Client: My target is a DUF3168 domain-containing protein: MKKTPLDILTILYKLLFASSLKTAITGSVYKQKRPTGSVLEDVVVNSLPVSGDQLQRGAGNVNIYVPDLLETVAGTELRIVDTARLKVLAELAVPLLTEFNCQQYRFWLGPTDVFEEPDTGQTYLNFRIEFQFFP

My starting design is an antibody Fv: VH: QVQLVQSGAEVKKPGSSVKVSCKASGGTFSKHAIHWVRQAPGQGLEWIGRILAAFDIINYNQKFKGRATITADKSTSTAYMELSSLRSEDTAVYYCAREDDDDPQIIAYWGQGTLVTVSS VL: QIQLTQSPSSLSASVGDRVTITCSASSSSYDLYWYQQKPGKAPKAWIYYASNLMSGVPSRFSGSGSGTDYTLTISSLQPEDFATYYCQQVEGLIVTFGGGTKVEIK

Folding the sequences together gives this model.
Amino acid sequence: MKKTPLDILTILYKLLFASSLKTAITGSVYKQKRPTGSVLEDVVVNSLPVSGDQLQRGAGNVNIYVPDLLETVAGTELRIVDTARLKVLAELAVPLLTEFNCQQYRFWLGPTDVFEEPDTGQTYLNFRIEFQFFP
Amino acid sequence: QVQLVQSGAEVKKPGSSVKVSCKASGGTFSKHAIHWVRQAPGQGLEWIGRILAAFDIINYNQKFKGRATITADKSTSTAYMELSSLRSEDTAVYYCAREDDDDPQIIAYWGQGTLVTVSS
Amino acid sequence: QIQLTQSPSSLSASVGDRVTITCSASSSSYDLYWYQQKPGKAPKAWIYYASNLMSGVPSRFSGSGSGTDYTLTISSLQPEDFATYYCQQVEGLIVTFGGGTKVEIK
């Protein structure tokens, strides 16, 4: 049966929901979006297009949000990435996301990056997860 | 149609162990968590734990940690729950149940239950 | 660890009555689910995210609430609604059920 982005979403969500990462964060694991304005540590899973080929390929994102640190320097408040906290959460996430194989599909860790979320004063760590589905 | 078929009723003596099986059909076994829930006569539901077999992730209710052992055999699509050091208060119907296809917080598909009676 | 307190523990009502069951959670942080269990049978998932009916659940059932206080309502009780209803939440990785509310038909 042909796979869709929803299959990627379900696989990643169920994995992360069942993992120790869920208990380590102050918020929760969400599909697609988290509550508007959340200032908690959340994990958000989304999916990208899945190819229509015989050997379908796709990708998902796992985003881990962490509040920035606030420091005052010369009377100016600066938003600083909490790299220590992001590293702690990454150490829980990476072993889950590095590689998985079964009869129906495999996934592996692709590029990773760090992005600002200024609307909530946070930074998120992005894991790109590459998928291949077997007919 | 997801179906869960459990092993038959058991009568056990205090201090012994019981292992209940749960064979799943009609879906991808290892991709969805299998829960174990018990219900003593006339009482409510009590969650024991779950296994997500694809990723070898197992979680226990702290009350049962050390006495309950949850395992799965992916080749036979069968989950197991073993409870050791049995006491009379462990007399209950033991259910296996599979989570919903999409939402792991919904315990959607239930086995028929296995009565375990612990008596001297 | 969260606690779910259901009330009443039991009730008797007539066919056609409006029945309301409550579930009070010790924490406002988690989604609430409802299950129906008939005597001698396994539970069935009934309501998810406090207010959404599972497939096949009659429209006379509704759920409401947020934060710590939730209700399940049967607008016009039918003979087949005789059952025990449980609420449930998940905190982290731990599943907790309420104590149940038994609905009996007079």

How does it sit?

Consultant: Every structure and outcome here is computed rather than measured. Numbering runs sequentially along each chain; binder residues carry VH or VL, and all others are the target's.

CDR-H2 lies against helix residues Leu15 and Ala18 and strand residues Phe100 and Phe107. Lys14 takes a salt bridge from VH Glu99 and hydrogen bonds from VH His32 and the CDR-H3 backbone. CDR-H3 also meets Tyr13, Phe17 and Lys31, while CDR-L3 reaches Phe17, Ala18, Lys22 and Thr23. Each round is compared with the parent sequence, the best design so far.

Client: VH Ile57 in CDR-H2 rests on Ala18. Does Ile57Leu gain or lose affinity?

Consultant: It loses a great deal of predicted affinity. No reliable pose emerges, so contacts cannot explain why.

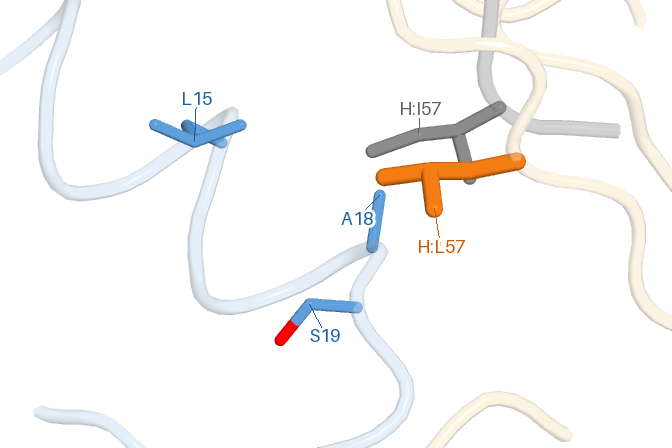
VH Ile57Leu, with the old side chain gray, the new one orange, and target Leu15, Ala18 and Ser19 blue. The close-ups each come from a single predicted structure, whose polar contacts are dashed; the text follows the consensus of the predictions, so the two can differ.

Client: VL Leu93 in CDR-L3 touches Ala18 and Thr23. Does Leu93Thr leave binding intact?

Consultant: Yes, and predicted binding improves greatly, so it joins the parent sequence. Threonine sits against Ala18 and Lys22, and VH Asn59 gains a hydrogen bond to the Ala18 backbone. The smaller side chain may let the helix settle closer.

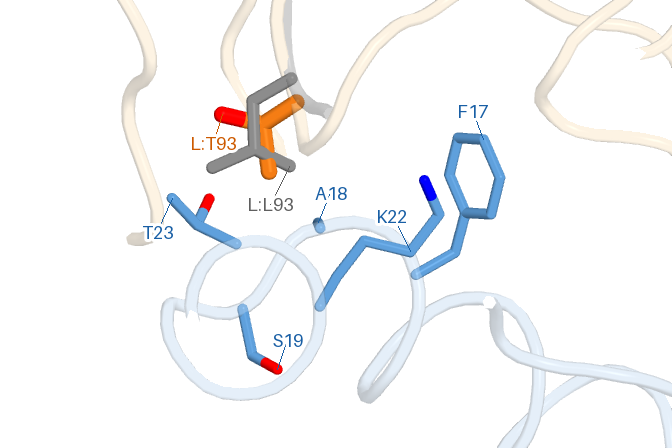
VL Leu93Thr with target Ala18, Lys22 and Thr23.

Client: VH Asp102 in CDR-H3 makes a backbone hydrogen bond to target Lys31. My budget covers only improvements. Does Asp102Lys qualify?

Consultant: It doesn't; predicted binding goes down. The lysine loses that bond and only grazes Tyr13, Lys14 and Lys31, probably repelled by the target's positive charges.

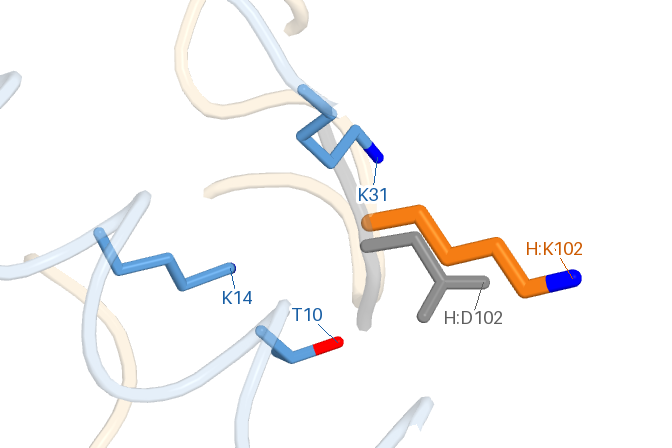
VH Asp102Lys with target Thr10, Lys14 and Lys31.

Client: VH Lys31 in CDR-H1 just brushes Asp7 and Lys14. Suppose Lys31Glu were present. Would this be a poorer binder?

Consultant: No, a better one by prediction, and the mutation is kept. Glutamate lies against Tyr105 and hydrogen-bonds to it. Reversing the charge near Lys14 may also help.

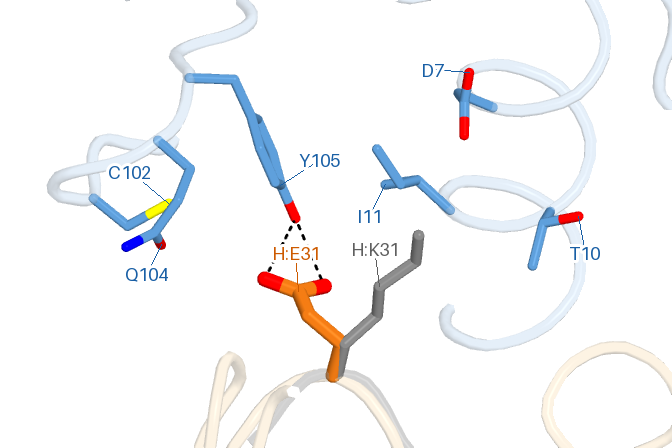
VH Lys31Glu with target Asp7, Gln104 and Tyr105.

Client: VH Ala54 in CDR-H2 hardly reaches Phe100. With Ala54Ile, would binding suffer?

Consultant: No, it is expected to improve, and this carries forward too. Isoleucine packs against Phe100 and Tyr105. VH Glu31 loses its bond and packing with Tyr105, but covering the aromatic patch apparently outweighs that.

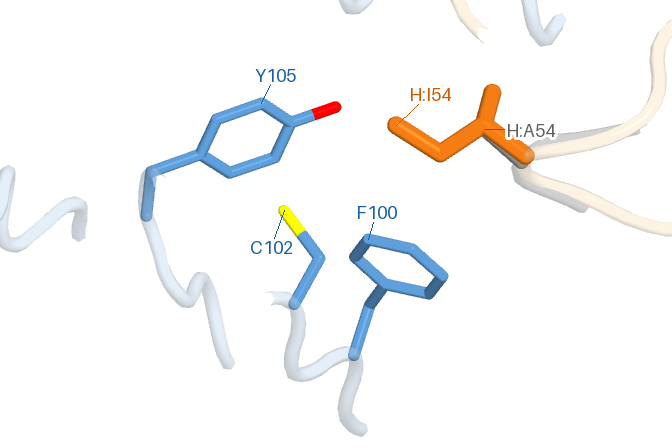
VH Ala54Ile with target Phe100, Cys102 and Tyr105.

Client: VH Gln105 in CDR-H3 leans on Phe17. Does Gln105Glu gain or lose affinity?

Consultant: Neither; predicted affinity is conserved, and the parent sequence stays. The similarly shaped glutamate keeps the Phe17 contact, which seems indifferent to the charge.

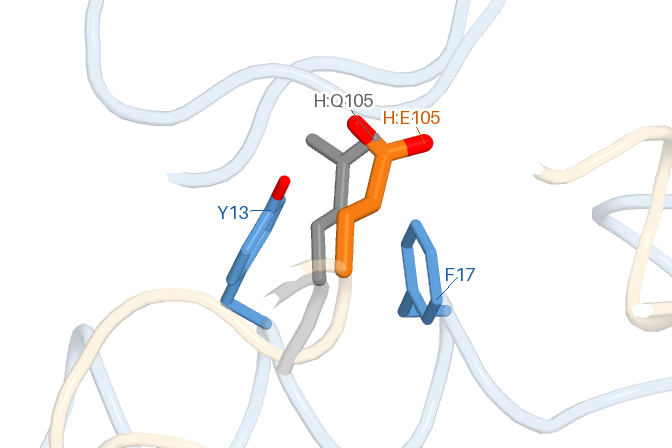
VH Gln105Glu with target Tyr13 and Phe17.

Client: VH Phe55 in CDR-H2 nestles among Leu15, Phe100 and Phe107. Does Phe55Trp leave binding intact?

Consultant: No, it impairs modelled binding. Tryptophan keeps Leu15 and Phe100 and adds Ile11 and Lys14, but loses Phe107. The larger ring probably cannot seat the same way.

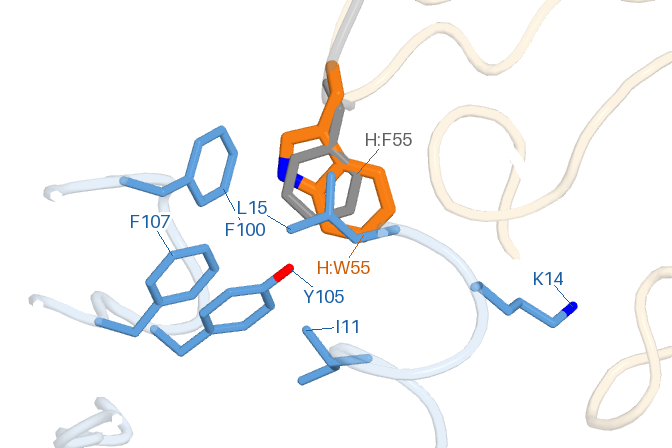
VH Phe55Trp with target Ile11, Leu15, Phe100 and Phe107.

Client: VL Val90 in CDR-L3 contacts Phe17. Does Val90Ile qualify for my budget?

Consultant: It doesn't; predicted binding is flat. Isoleucine meets the same ring, and its extra carbon appears to add nothing useful.

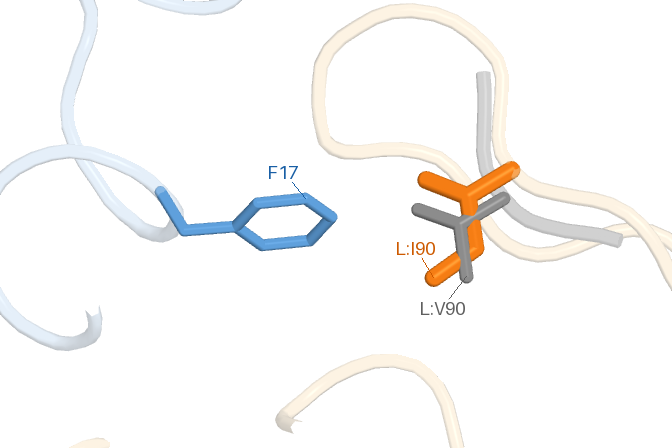
VL Val90Ile with target Phe17.

Client: Back to VH Phe55, against Leu15, Phe100 and Phe107. Would Phe55Ile make a poorer binder?

Consultant: Yes, a far poorer one in the predictions. The pose shifts, and isoleucine touches Leu15, Ala18, Ser19 and Leu96, leaving both phenylalanines. VH Ile54 loses Tyr105, and VH Ile57 and VH Asn59 lose Ala18. New contacts around CDR-H1 do not compensate. A branched side chain seems a poor substitute for the flat ring.

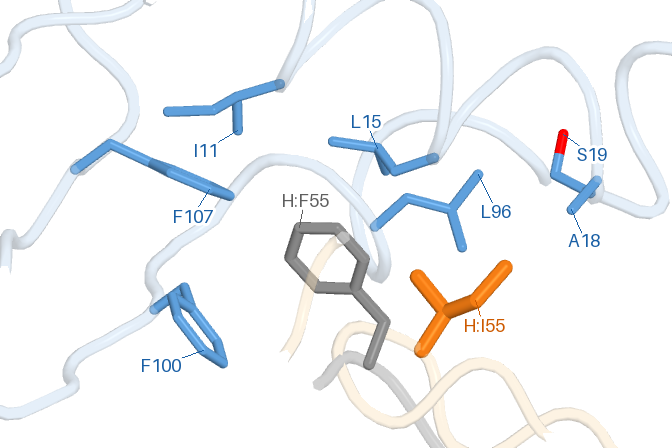
VH Phe55Ile with target Leu15, Leu96, Phe100 and Phe107.

Client: VH Pro104 in CDR-H3 lies against Tyr13, Lys14 and Phe17. If Pro104Met were made, would binding suffer?

Consultant: No, it is predicted to hold steady, so proline stays. Methionine keeps those contacts, reaches Ala18 and makes a backbone hydrogen bond to Tyr13, while VH Leu52 meets Lys14. Losing proline's rigidity may offset these additions.

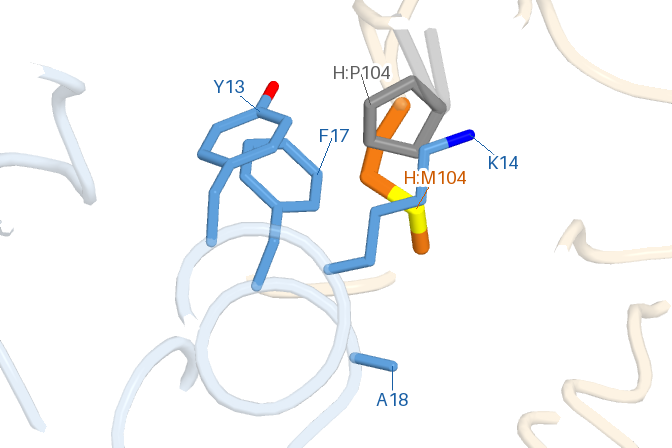
VH Pro104Met with target Tyr13, Lys14, Phe17 and Ala18.

Client: VL Gly92 in CDR-L3 hydrogen-bonds to Lys22 through its backbone. Does Gly92Trp gain or lose affinity?

Consultant: It loses predicted affinity heavily. The bond survives, tryptophan touches Thr23 and VH Arg50 meets Phe17, but VL Thr93 comes off Lys22. The loop may need glycine's small size or backbone freedom.

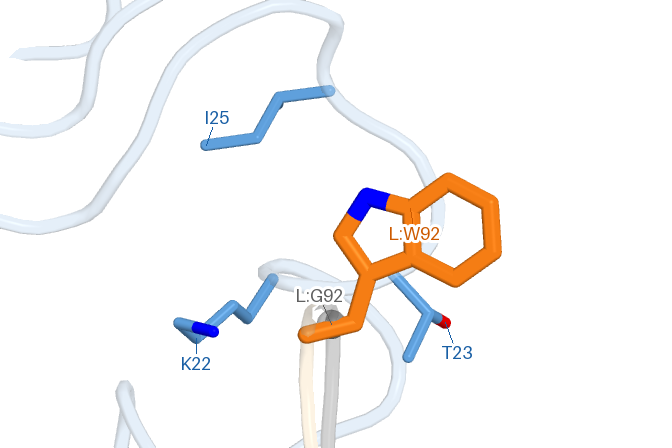
VL Gly92Trp with target Lys22, Thr23 and Ile25.

Client: Does VH Phe55Leu, replacing the ring that meets Leu15, Phe100 and Phe107, leave binding intact?

Consultant: No, it severely impairs computed binding. Leucine touches Leu15 and Leu96 but neither phenylalanine. VH Asn59 loses its bond to Ala18, and VL Thr93 loses Lys22. Hydrophobicity alone seems insufficient: all three replacements give up Phe107, and the two nonaromatic ones also give up Phe100 and fare worst.

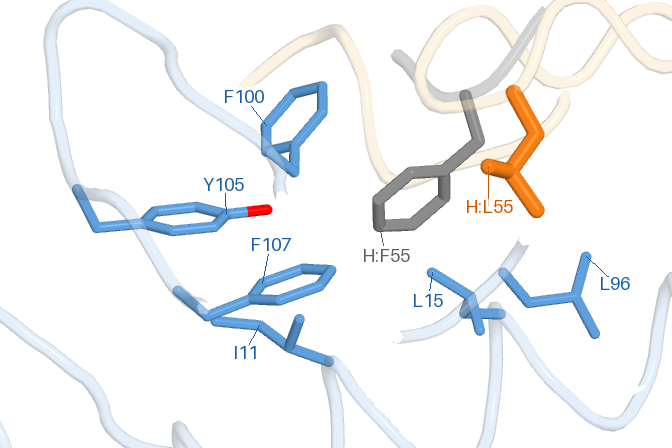
VH Phe55Leu with target Leu15, Leu96, Phe100 and Phe107.

Client: Take VH Pro104 again, on Tyr13, Lys14 and Phe17. Does Pro104Asp qualify as an improvement?

Consultant: It doesn't; predicted binding goes down. Aspartate keeps Tyr13 and Phe17 and forms a salt bridge with Lys14, which VH Leu52 now touches. However, Lys14 loses its hydrogen bonds with VH His32 and VH Asp101 and its packing with VH Glu99. The new charge probably disrupts a better arrangement.

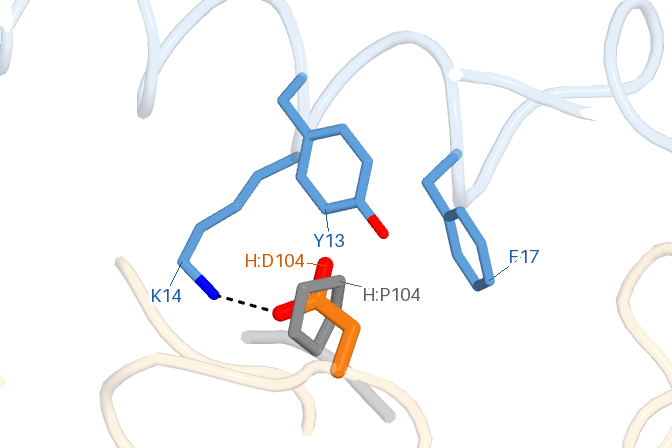
VH Pro104Asp with target Tyr13, Lys14 and Phe17.

Client: VH Glu31 now only skims Lys14, Gln104 and Tyr105. Suppose Glu31Thr were present. Would the binder be poorer?

Consultant: Yes, it is predicted to be poorer. Threonine just grazes Lys14, and VH His32 trades its hydrogen bond to that lysine for simple packing. With lysine and threonine both trailing glutamate, negative charge here likely helps even without close contact.

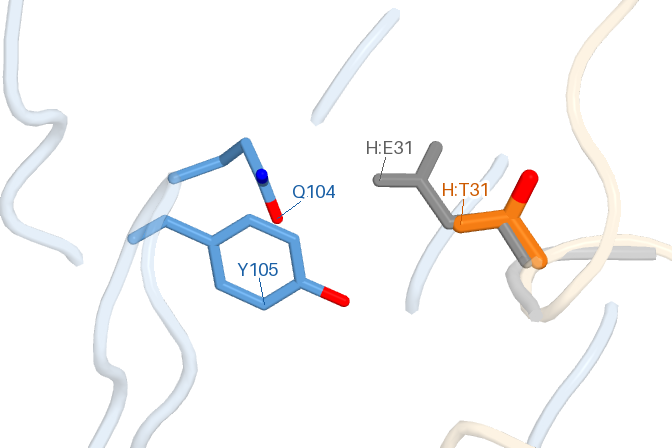
VH Glu31Thr with target Gln104 and Tyr105.

Client: VH Gln105 still rests on Phe17. Would binding suffer with Gln105Ser?

Consultant: No, modelled binding holds steady, and glutamine stays. Serine scarcely reaches Phe17, and VL Thr93 loses its Lys22 contact, suggesting that neither contact contributes much alone.

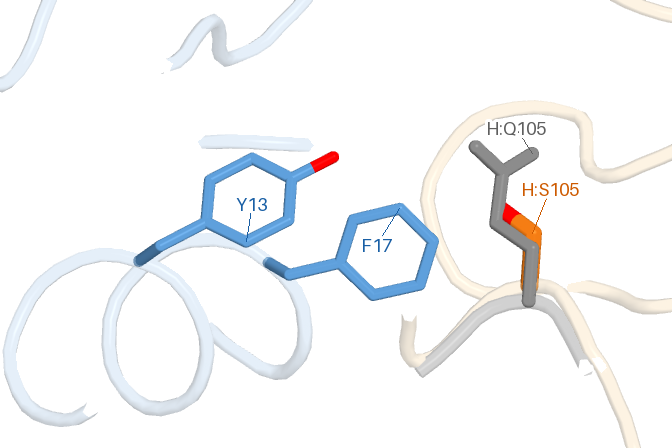
VH Gln105Ser with target Tyr13 and Phe17.

Client: VH Asp102 has its backbone bond to target Lys31. Does Asp102Glu gain or lose affinity?

Consultant: Neither; predicted affinity is conserved, so aspartate remains. Glutamate keeps the bond, adding a salt bridge to Lys31 and a hydrogen bond to Thr10. The cost of desolvating and ordering a longer side chain may cancel the benefit.

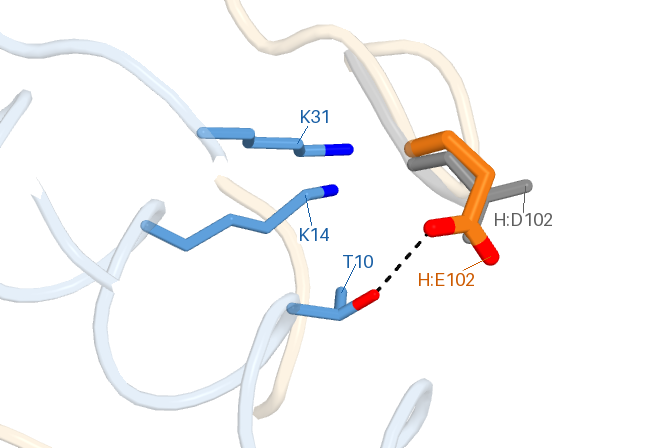
VH Asp102Glu with target Thr10, Lys14 and Lys31.

Client: VH Asp100 in CDR-H3 makes a backbone hydrogen bond to Lys14. Does Asp100Tyr leave binding intact?

Consultant: Yes, essentially untouched in the prediction, so the parent sequence stands. Tyrosine only brushes Lys14, and VH Glu99 loses its packing there. In possible compensation, Lys14 gains a backbone hydrogen bond from VH Glu31 and contact with VH Leu52.

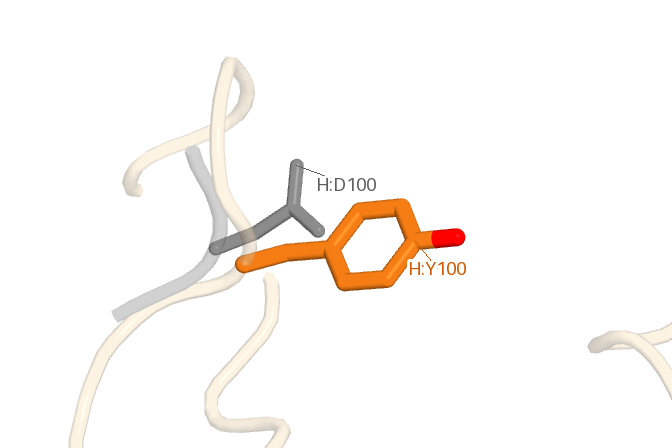
VH Asp100Tyr, with no target residue close enough to draw.

Client: Which design ranks best overall?

Consultant: The one combining VH Lys31Glu/Ala54Ile with VL Leu93Thr. It is predicted to bind far better than the start, with a confidently modelled interface. Its sequence is: VH: QVQLVQSGAEVKKPGSSVKVSCKASGGTFSEHAIHWVRQAPGQGLEWIGRILAIFDIINYNQKFKGRATITADKSTSTAYMELSSLRSEDTAVYYCAREDDDDPQIIAYWGQGTLVTVSS VL: QIQLTQSPSSLSASVGDRVTITCSASSSSYDLYWYQQKPGKAPKAWIYYASNLMSGVPSRFSGSGSGTDYTLTISSLQPEDFATYYCQQVEGTIVTFGGGTKVEIK

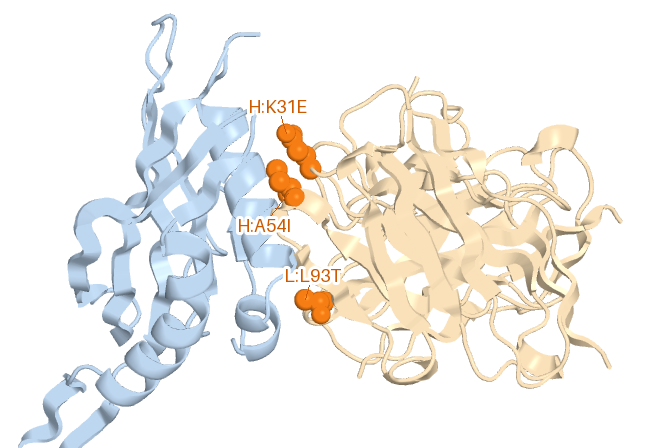
The final complex, with the target pale blue, the binder pale orange and the mutated side chains as orange spheres.

Client: What does this target want from a binder?

Consultant: The predictions favor closely fitted hydrophobic side chains in CDR-H2: VH Phe55 against Leu15, Phe100 and Phe107, VH Ile54 over Phe100 and Tyr105, and VH Ile57 on Ala18. They favor keeping Lys14 held by VH His32, VH Glu99 and the CDR-H3 backbone, with acidic side chains at VH 31 and VH 102 near the target's lysines. In CDR-L3, they prefer compact VL Gly92 and VL Thr93 beside Lys22.

They tolerate the substitutions tried at VH 100, VH 105 and VL 90, and methionine at VH 104, though extra contacts need not bring a gain. They disfavor replacing VH Phe55, leucine at VH 57, bulk at VL 92 or VL 93, lysine at VH 31 or VH 102, and an aspartate at VH 104 that appears to compete for Lys14.